# Mutational analysis of a minibinder against a Fido domain protein

The target was a Fido domain-containing protein from Candidatus Paceibacterota.

Target sequence: MSGLIFLSLEEIIVIHEKMVGVGGGSTGICDITLLHAAIERPKASFAKRALYPTIWLQAAALMQSLVKNHPFIDGNKRTAFFGSMRFLSRNGWLLTATNAAVVTFVLEVETKNLEVTEIAAWLKKNCKLTKNNHPSSPI

Starting binder sequence: DDDDDEIIKRLYSAIKSAIKEYKAAGNNKEKRKFLKALISYYSDMYNFFLEKREERKKKKKKKQ

Backbone model:
């Protein structure tokens, strides 16, 4: 499927640095292998079948992996959510949830160990397609 | 009418709401960190769509 724009390692690291900068915490990567695994998971396949065949499953796989793999010293939940929001916005989808719903959801991804399908359902319900615009990616 | 105008209005409202929630969060560090990140996210998107609207206005002027 041409047209999908996936996030690079550099983009996720810049997002992490921004999340720590605005919200506080220590920058740094605990485990680069786990970070790379999280970023590549949306593109994973098994027996030539995509494991995450929809944009929602792809965004959810990224989010869940960043939360669970804990590849950064700090800011993993923030980086997971806003990394997934950057991925979705690069592909034309913008967040529509209330702030309270976002905060509750992100905490639940970790505390309730949400499955990729549950995360994907929440994202699909809480994002709206824009007709003519995709945010550029100046970092 | 314009998707950008609706998005801009919604983002402005989301920013105001997130600031209010941040002030009300008390000593919940995790919530406060996340609300700051939301404000930053909404502000970046707000500025992006404002710039896109201005670019569209300039293109319409050139075509006239």
């Amino acid at each position: 499927m041409s047209g999908l724009i996936f996030l690079s390692l550099e983009e996720i690291i810049v997002i992490h640095e921004k999340m720590v900068g605005v919200g506080g915490g220590s920058t740094g990567i605990c485990d680069i292998t786990l970070l790379h695994a999280a970023i590549e998971r949306p593109k994973a396949s098994f027996a030539k079948r995509a494991l995450y065949p929809t944009i929602w499953l792809q965004a959810a796989a990224l989010m869940q992996s960043l939360v669970k793999n804990h590849p950064f010293i700090d800011g993993n939940k923030r980086t997971a959510f806003f990394g997934s929001m950057r991925f979705l916005s690069r592909n034309g989808w913008l967040l529509t949830a209330t702030n309270a719903a976002v905060v509750t959801f992100v905490l639940e991804v970790e505390t309730k160990n949400l499955e990729v399908t549950e995360i994907a359902a929440w994202l699909k319900k809480n994002c709206k397609l824009t007709k003519n615009n995709h945010p550029s990616s100046p970092i | 009418d314009d998707d950008d105008d609706e998005i801009i209005k919604r983002l402005y409202s989301a920013i105001k709401s997130a600031i209010k929630e941040y002030k009300a969060a008390g000593n919940n560090k995790e919530k406060r960190k996340f609300l700051k990140a939301l404000i930053s996210y909404y502000s970046d998107m707000y500025n992006f769509f404002l710039e896109k609207r201005e670019e569209r206005k300039k293109k319409k002027k050139k075509k006239q």

All structures were computed rather than measured, and every statement about binding is a prediction drawn from a modelled interface.

## Round 1: S40K and Y42D

The mutations S40K and Y42D gave a much lower predicted affinity than the starting design, which remained the template. In the template, binder Ser40 lay against target Val22, and binder Tyr42 formed a hydrogen bond with target Asn99. The variant could not be placed reliably on the target. Lysine may have been too long and charged to sit beside the valine, or aspartate too short to reach Asn99, but the two effects could not be separated.

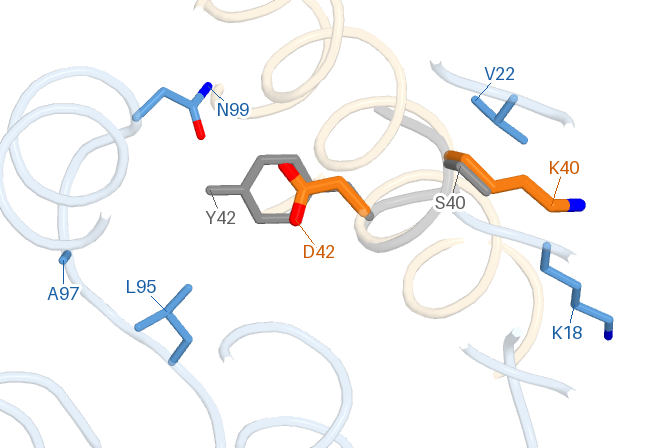
S40K and Y42D near target Val22, Leu95 and Asn99, with old side chains in gray, new ones in orange and target residues in blue. The close-ups each come from a single predicted structure, whose polar contacts are dashed; the text follows the consensus of the predictions, so the two can differ.

## Round 2: D3E and F48V

Together, D3E and F48V were predicted to be neutral, and the template was kept. Binder Asp3 had rested against target Lys131. The longer glutamate also reached Thr130 and formed a hydrogen bond with the Lys131 backbone. Meanwhile, binder Phe48 had covered target His134 and Pro135, whereas valine only grazed Pro138. A gain may have offset a loss, or neither site may have mattered much.

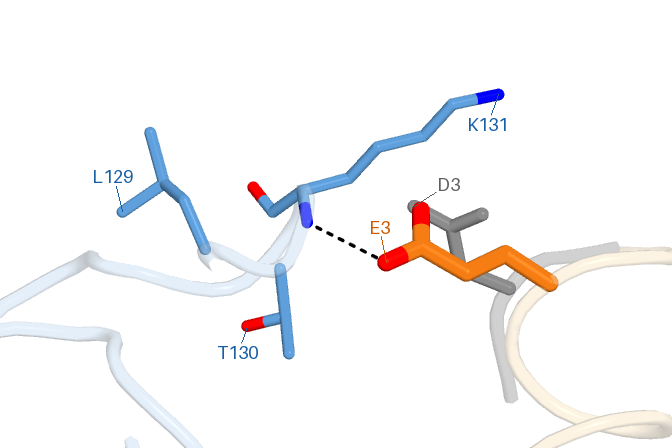
D3E beside target Leu129, Thr130 and Lys131.

## Round 3: A37F

The single mutation A37F was predicted to be strongly deleterious and was discarded. Binder Ala37, on the second helix, had fitted against target Met19 and Phe82. With phenylalanine there, no dependable binding mode emerged. An aromatic ring suits such hydrophobic neighbours chemically, so the likely problem was size: a methyl group lets helices approach closely, while a ring can hold them apart.

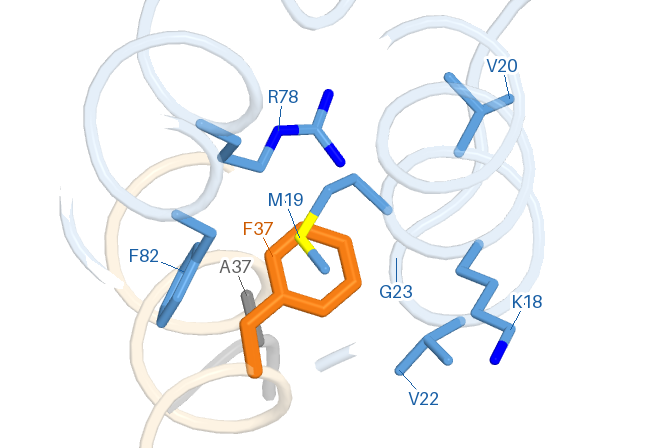
A37F among target Met19, Val22, Arg78 and Phe82.

## Round 4: E21R and L38D

With E21R and L38D, predicted affinity fell sharply, leaving the template unchanged. Binder Glu21 had touched target Asn99 and formed a hydrogen bond with it, while binder Leu38 sat against target Phe82, Asn99 and Val102. The position of the variant on the target was uncertain. Burying a carboxylate among nonpolar groups is costly, which made L38D a plausible cause, although the charge reversal at position 21 could also have contributed.

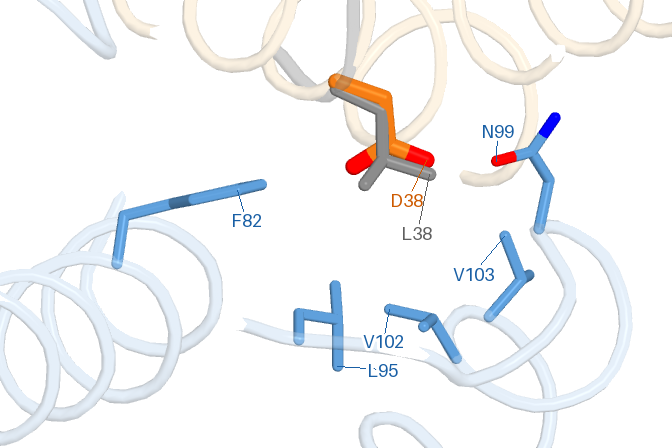
L38D, with the variant laid onto the template's pose, near target Phe82, Asn99 and Val102.

## Round 5: K36A and F48W

Combining K36A with F48W gave a higher predicted affinity, and this variant became the template. Binder Lys36 had leaned on target Val22, whereas alanine made only light contact with Val22 and Gly23. At binder position 48, tryptophan kept the contact with target His134 and exchanged Pro135 for Ser137 and Pro138.

The broader ring may have offered more surface to the target's C-terminal tail. Alanine, which favors helices, also removed a flexible, charged side chain from beside a nonpolar residue. Either change could have accounted for the gain.

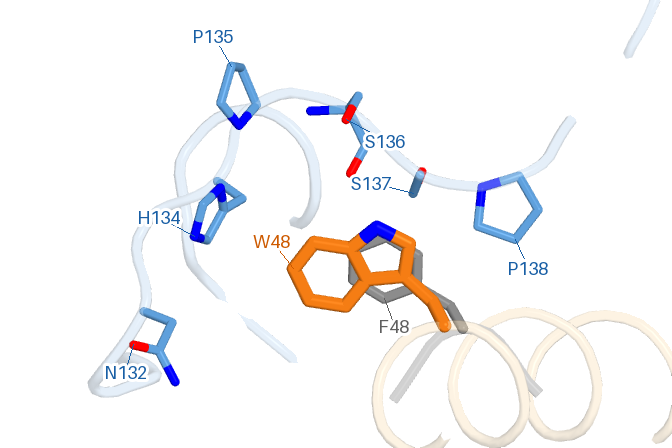
F48W beside target His134, Pro135, Ser137 and Pro138.

## Round 6: D4S and D44E

Predicted affinity was essentially unchanged by D4S and D44E, so neither was carried forward. Binder Asp4 had formed a hydrogen bond with target Asn132, and serine found no lasting partner. Nearby, binder Asp2 and Asp3 gained hydrogen bonds to target Asn133 and the Lys131 backbone, respectively.

At binder position 44, glutamate preserved the salt bridge to target Lys18, lay against that residue and added a second bridge to Arg86. Exposed ion pairs compete with water, which may explain why the extra one came with no net benefit.

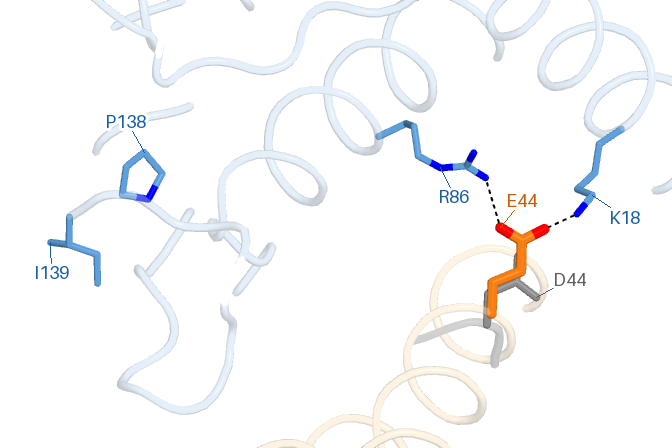
D44E with target Lys18 and Arg86.

## Round 7: A36K and Y42F

The pair A36K and Y42F was predicted to be deleterious, and the round 5 template stood. The restored binder Lys36 made fuller contact with target Val22 and Gly23 than alanine had. Binder Phe42, lacking the tyrosine hydroxyl, lost the hydrogen bond to target Asn99 and settled against Leu95.

Three other contacts disappeared, between binder Glu21, Ala37 and Tyr41 and target Asn99, Met19 and Leu95, respectively. This suggested a shift in how the binder sat, which could have stemmed from the missing hydrogen bond, the returning lysine or both.

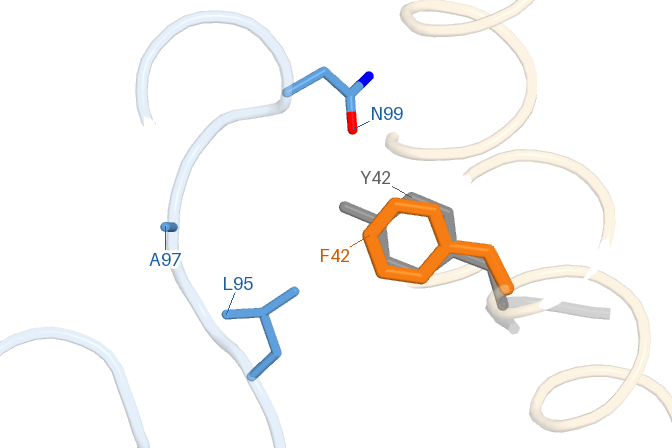
Y42F near target Leu95, Ala97 and Asn99.

## Round 8: Y42R

On its own, Y42R was predicted to be beneficial, and it was incorporated into the template. Like tyrosine, binder Arg42 formed a hydrogen bond with target Asn99, and it added another to the backbone of target Ala97. Binder Glu21 lost its close packing against Asn99.

Arginine carries several hydrogen-bond donors at the end of a long chain, which probably let it engage both partners. A need for reach and a donor would also fit the lower predicted affinities of the Asp42 and Phe42 variants, although each carried a second mutation.

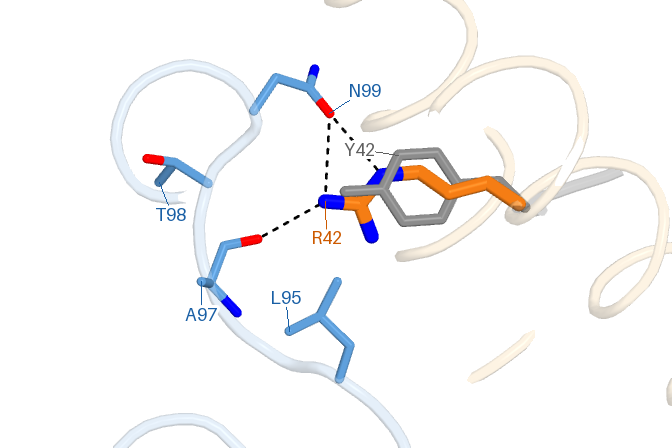
Y42R beside target Ala97, Thr98 and Asn99.

## Round 9: Y41S

Predicted affinity was far lower with Y41S, and the tyrosine was retained. Binder Tyr41 had spanned a hydrophobic patch formed by target Phe82, Met85 and Leu95. Serine kept only Phe82 and made a hydrogen bond to the backbone of target Ile139. Binder Asp44 gained contact with target Pro138, while binder Glu21 lost its hydrogen bond to target Asn99. The new interactions with the tail apparently could not replace the nonpolar surface buried by the ring.

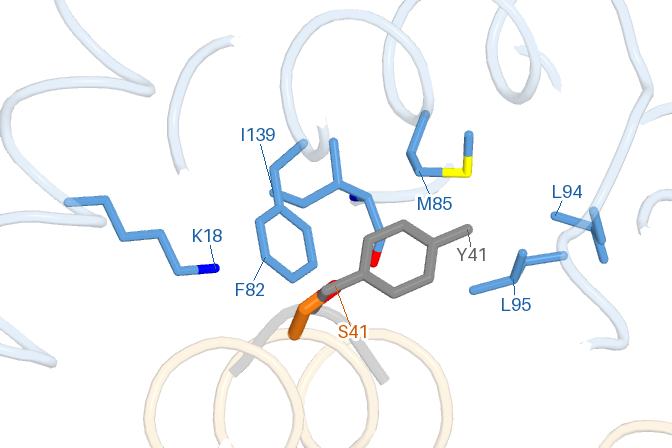
Y41S near target Phe82, Met85, Leu95 and Ile139.

## Round 10: F34I and A37S

The mutations F34I and A37S raised predicted affinity, and both entered the template. Binder Phe34 had lain against target Lys77, Arg78, Phe82 and Val106. Isoleucine instead faced a wholly aliphatic group of Val103, Val106 and Leu107. Binder Ser37 kept alanine's contacts with target Met19 and Phe82, consistent with a site that accepts small residues.

Binder Lys31 and Ala36 also came to rest against target Val103 and Val22, respectively. The more compact isoleucine may have let the second helix sit more snugly, but its contribution was not isolated from that of the serine.

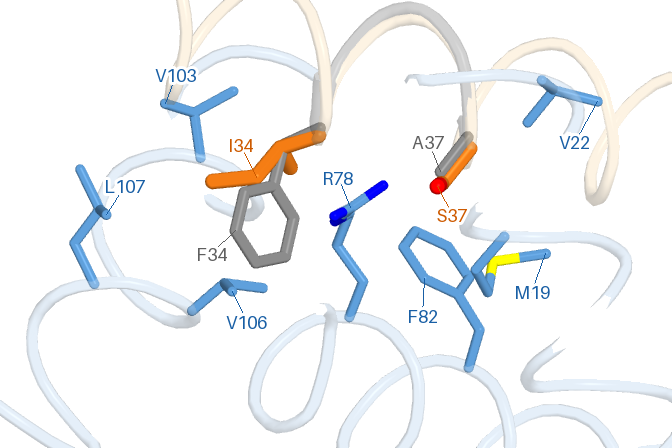
F34I and A37S among target Met19, Phe82, Val103, Val106 and Leu107.

## Round 11: D2V and F49E

Introducing D2V and F49E was predicted to be highly deleterious, and both were rejected. Binder Asp2 had no persistent target partner, and binder Phe49 only brushed target Leu94 and Thr130, yet the variant had no well-defined binding mode. Such slight contacts did not explain so large an effect. Possibly glutamate was poorly tolerated near the leucine, or the phenylalanine had supported the binder's own fold.

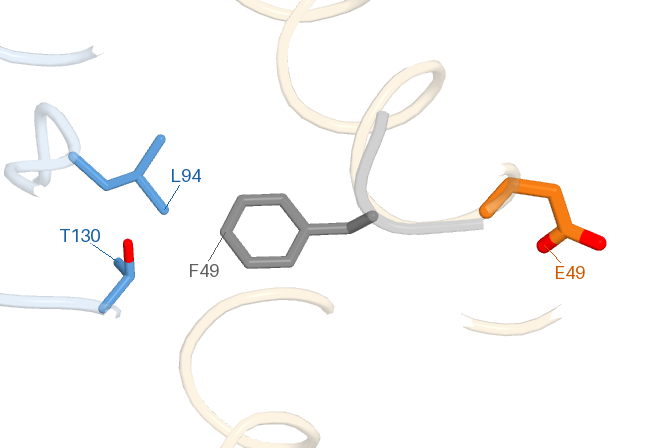
F49E, with the variant laid onto the template's pose, near target Leu94 and Thr130.

## Round 12: I7F and R10P

A variant carrying I7F and R10P had much lower predicted affinity, so the template was kept. On the first helix, binder Ile7 had nestled against target Leu94 and Thr130, while binder Arg10 lay near the similarly charged target Lys128. No reliable complex was obtained for the variant. Although it removed a possible repulsion, proline lacks a backbone amide hydrogen and may have broken the helix. Crowding by the larger Phe7 was another possibility.

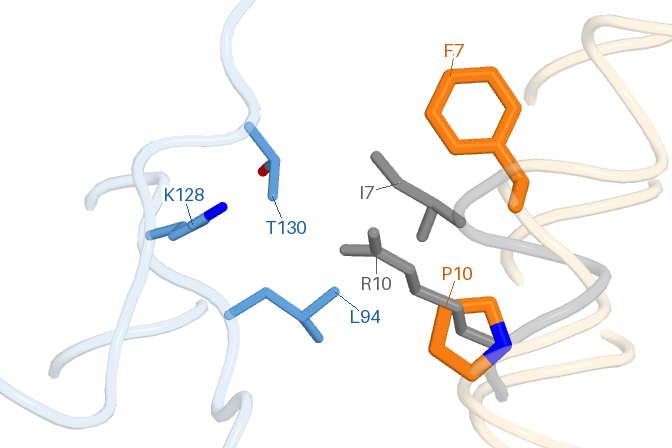
I7F and R10P, with the variant laid onto the template's pose, near target Leu94, Lys128 and Thr130.

## Round 13: K31T and L38I

K31T and L38I were predicted to be neutral as a pair and were not adopted. Binder Thr31 touched target Val103, as lysine had, and binder Ile38 kept leucine's contacts with target Phe82, Asn99 and Val102. Binder Asp4 gained a hydrogen bond to target Asn132, and binder Glu30 reached target Leu107. Preserving size and hydrophobicity at position 38 appeared sufficient, despite the different branching.

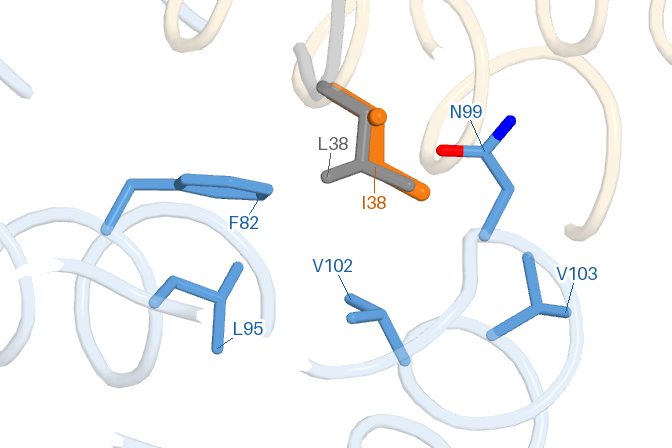
L38I against target Phe82, Asn99 and Val102.

## Round 14: E21S and S37M

With E21S and S37M, predicted affinity dropped steeply, and the template stayed as it was. Binder Glu21 had been only marginally in contact with target Asn99 and Ala100, whereas binder Ser37 sat directly against target Met19 and Phe82. The variant could not be positioned with confidence. Given the result for A37F, excess bulk at position 37 was the likelier cause, though a role for E21S was not excluded.

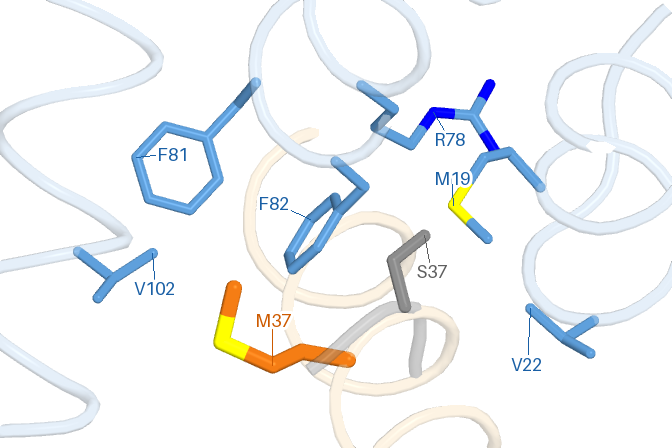
S37M, with the variant laid onto the template's pose, among target Met19, Val22, Arg78 and Phe82.

## Round 15: A18E and L38I

The combination of A18E and L38I was predicted to be strongly deleterious and was set aside. Binder Glu18 pressed against target Asn99, which alanine had scarcely reached, and binder Ile38 again kept leucine's partners. Binder Asp3, Glu21 and Glu30 gained contacts with target Lys131, Asn99 and Leu107, respectively.

These added contacts did not account for the decline. Because L38I had been tolerated alongside K31T, suspicion fell on A18E, which may have forced a charged group into a confined space.

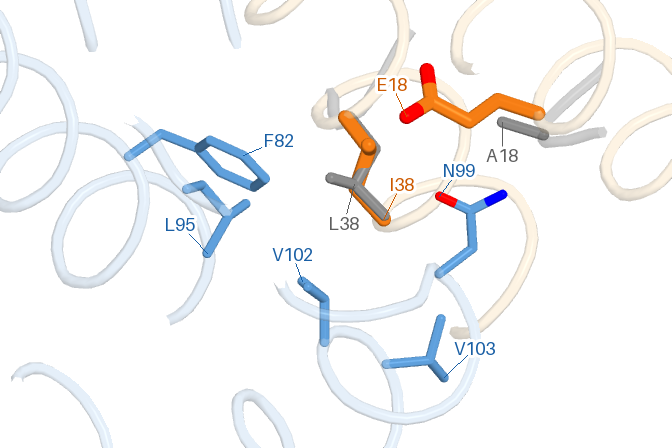
L38I, from the variant also carrying A18E, near target Phe82, Asn99 and Val102.

## Round 16: A14V

A14V alone gave a far lower predicted affinity and was not carried forward. The backbone of binder Ala14 had formed a hydrogen bond with target Asn99, and the valine variant had no trustworthy placement on the target. A backbone hydrogen bond requires close approach, which a branched side chain may have obstructed. Valine is also less favorable than alanine in a helix.

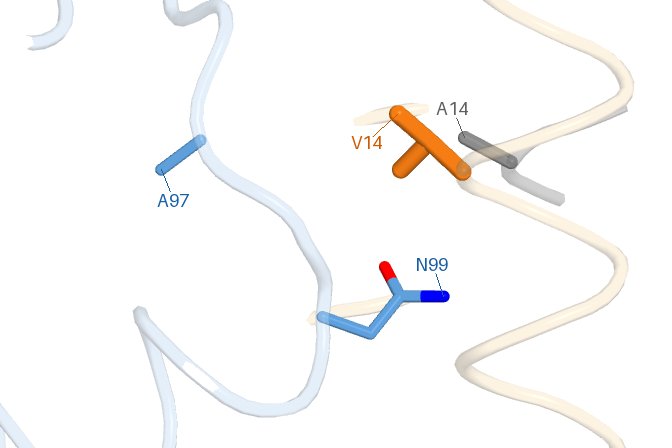
A14V, with the variant laid onto the template's pose, near target Ala97 and Asn99.

## The resulting design

The best design overall was the round 10 template, which carried F34I, K36A, A37S, Y42R and F48W. Its predicted affinity was much higher than that of the starting design, and its interface was modelled with confidence.

Final binder sequence: DDDDDEIIKRLYSAIKSAIKEYKAAGNNKEKRKILASLISYRSDMYNWFLEKREERKKKKKKKQ

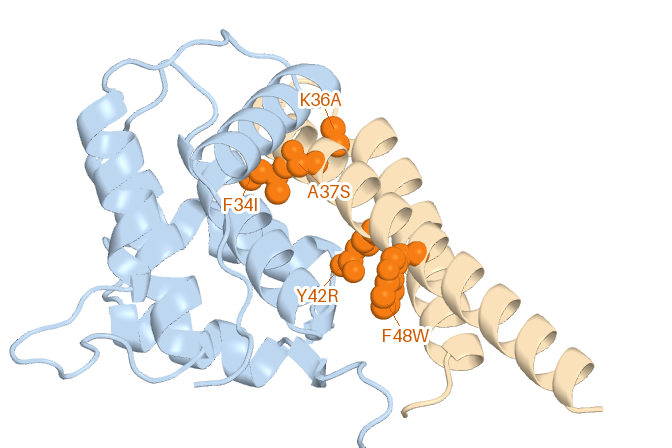
The whole final complex, with the target in pale blue, the binder in pale orange and side chains that differ from the start as orange spheres.

## What the predictions favor

The predictions favored a binder whose second helix covered the hydrophobic surface around target Phe82. This called for a large ring at binder position 41, facing target Phe82, Met85 and Leu95, and leucine or isoleucine at position 38, facing Phe82 and Val102. Isoleucine at position 34 suited target Val103, Val106 and Leu107, although it was tested only together with Ser37. Position 37 needed to stay small, as alanine or serine, against target Met19 and Phe82.

Target Asn99 was the main polar anchor. It was best served by arginine at binder position 42, which also reached the Ala97 backbone, and by alanine at position 14. At the margins, binder Glu30 and Asp44 paired with target Lys77 and Lys18, binder Ile7 met target Leu94, and the small binder residues Ala36 and Ser40 faced target Val22. Binder Trp48 was not among the final contacts, so its role remained uncertain.

The predictions argued most directly against bulk at binder positions 14 and 37 and against loss of the ring at 41. Paired mutations also suggested avoiding acidic residues at positions 18, 38, 42 and 49, and proline within the first helix. Additional contacts at the margins did not reliably bring higher predicted affinity.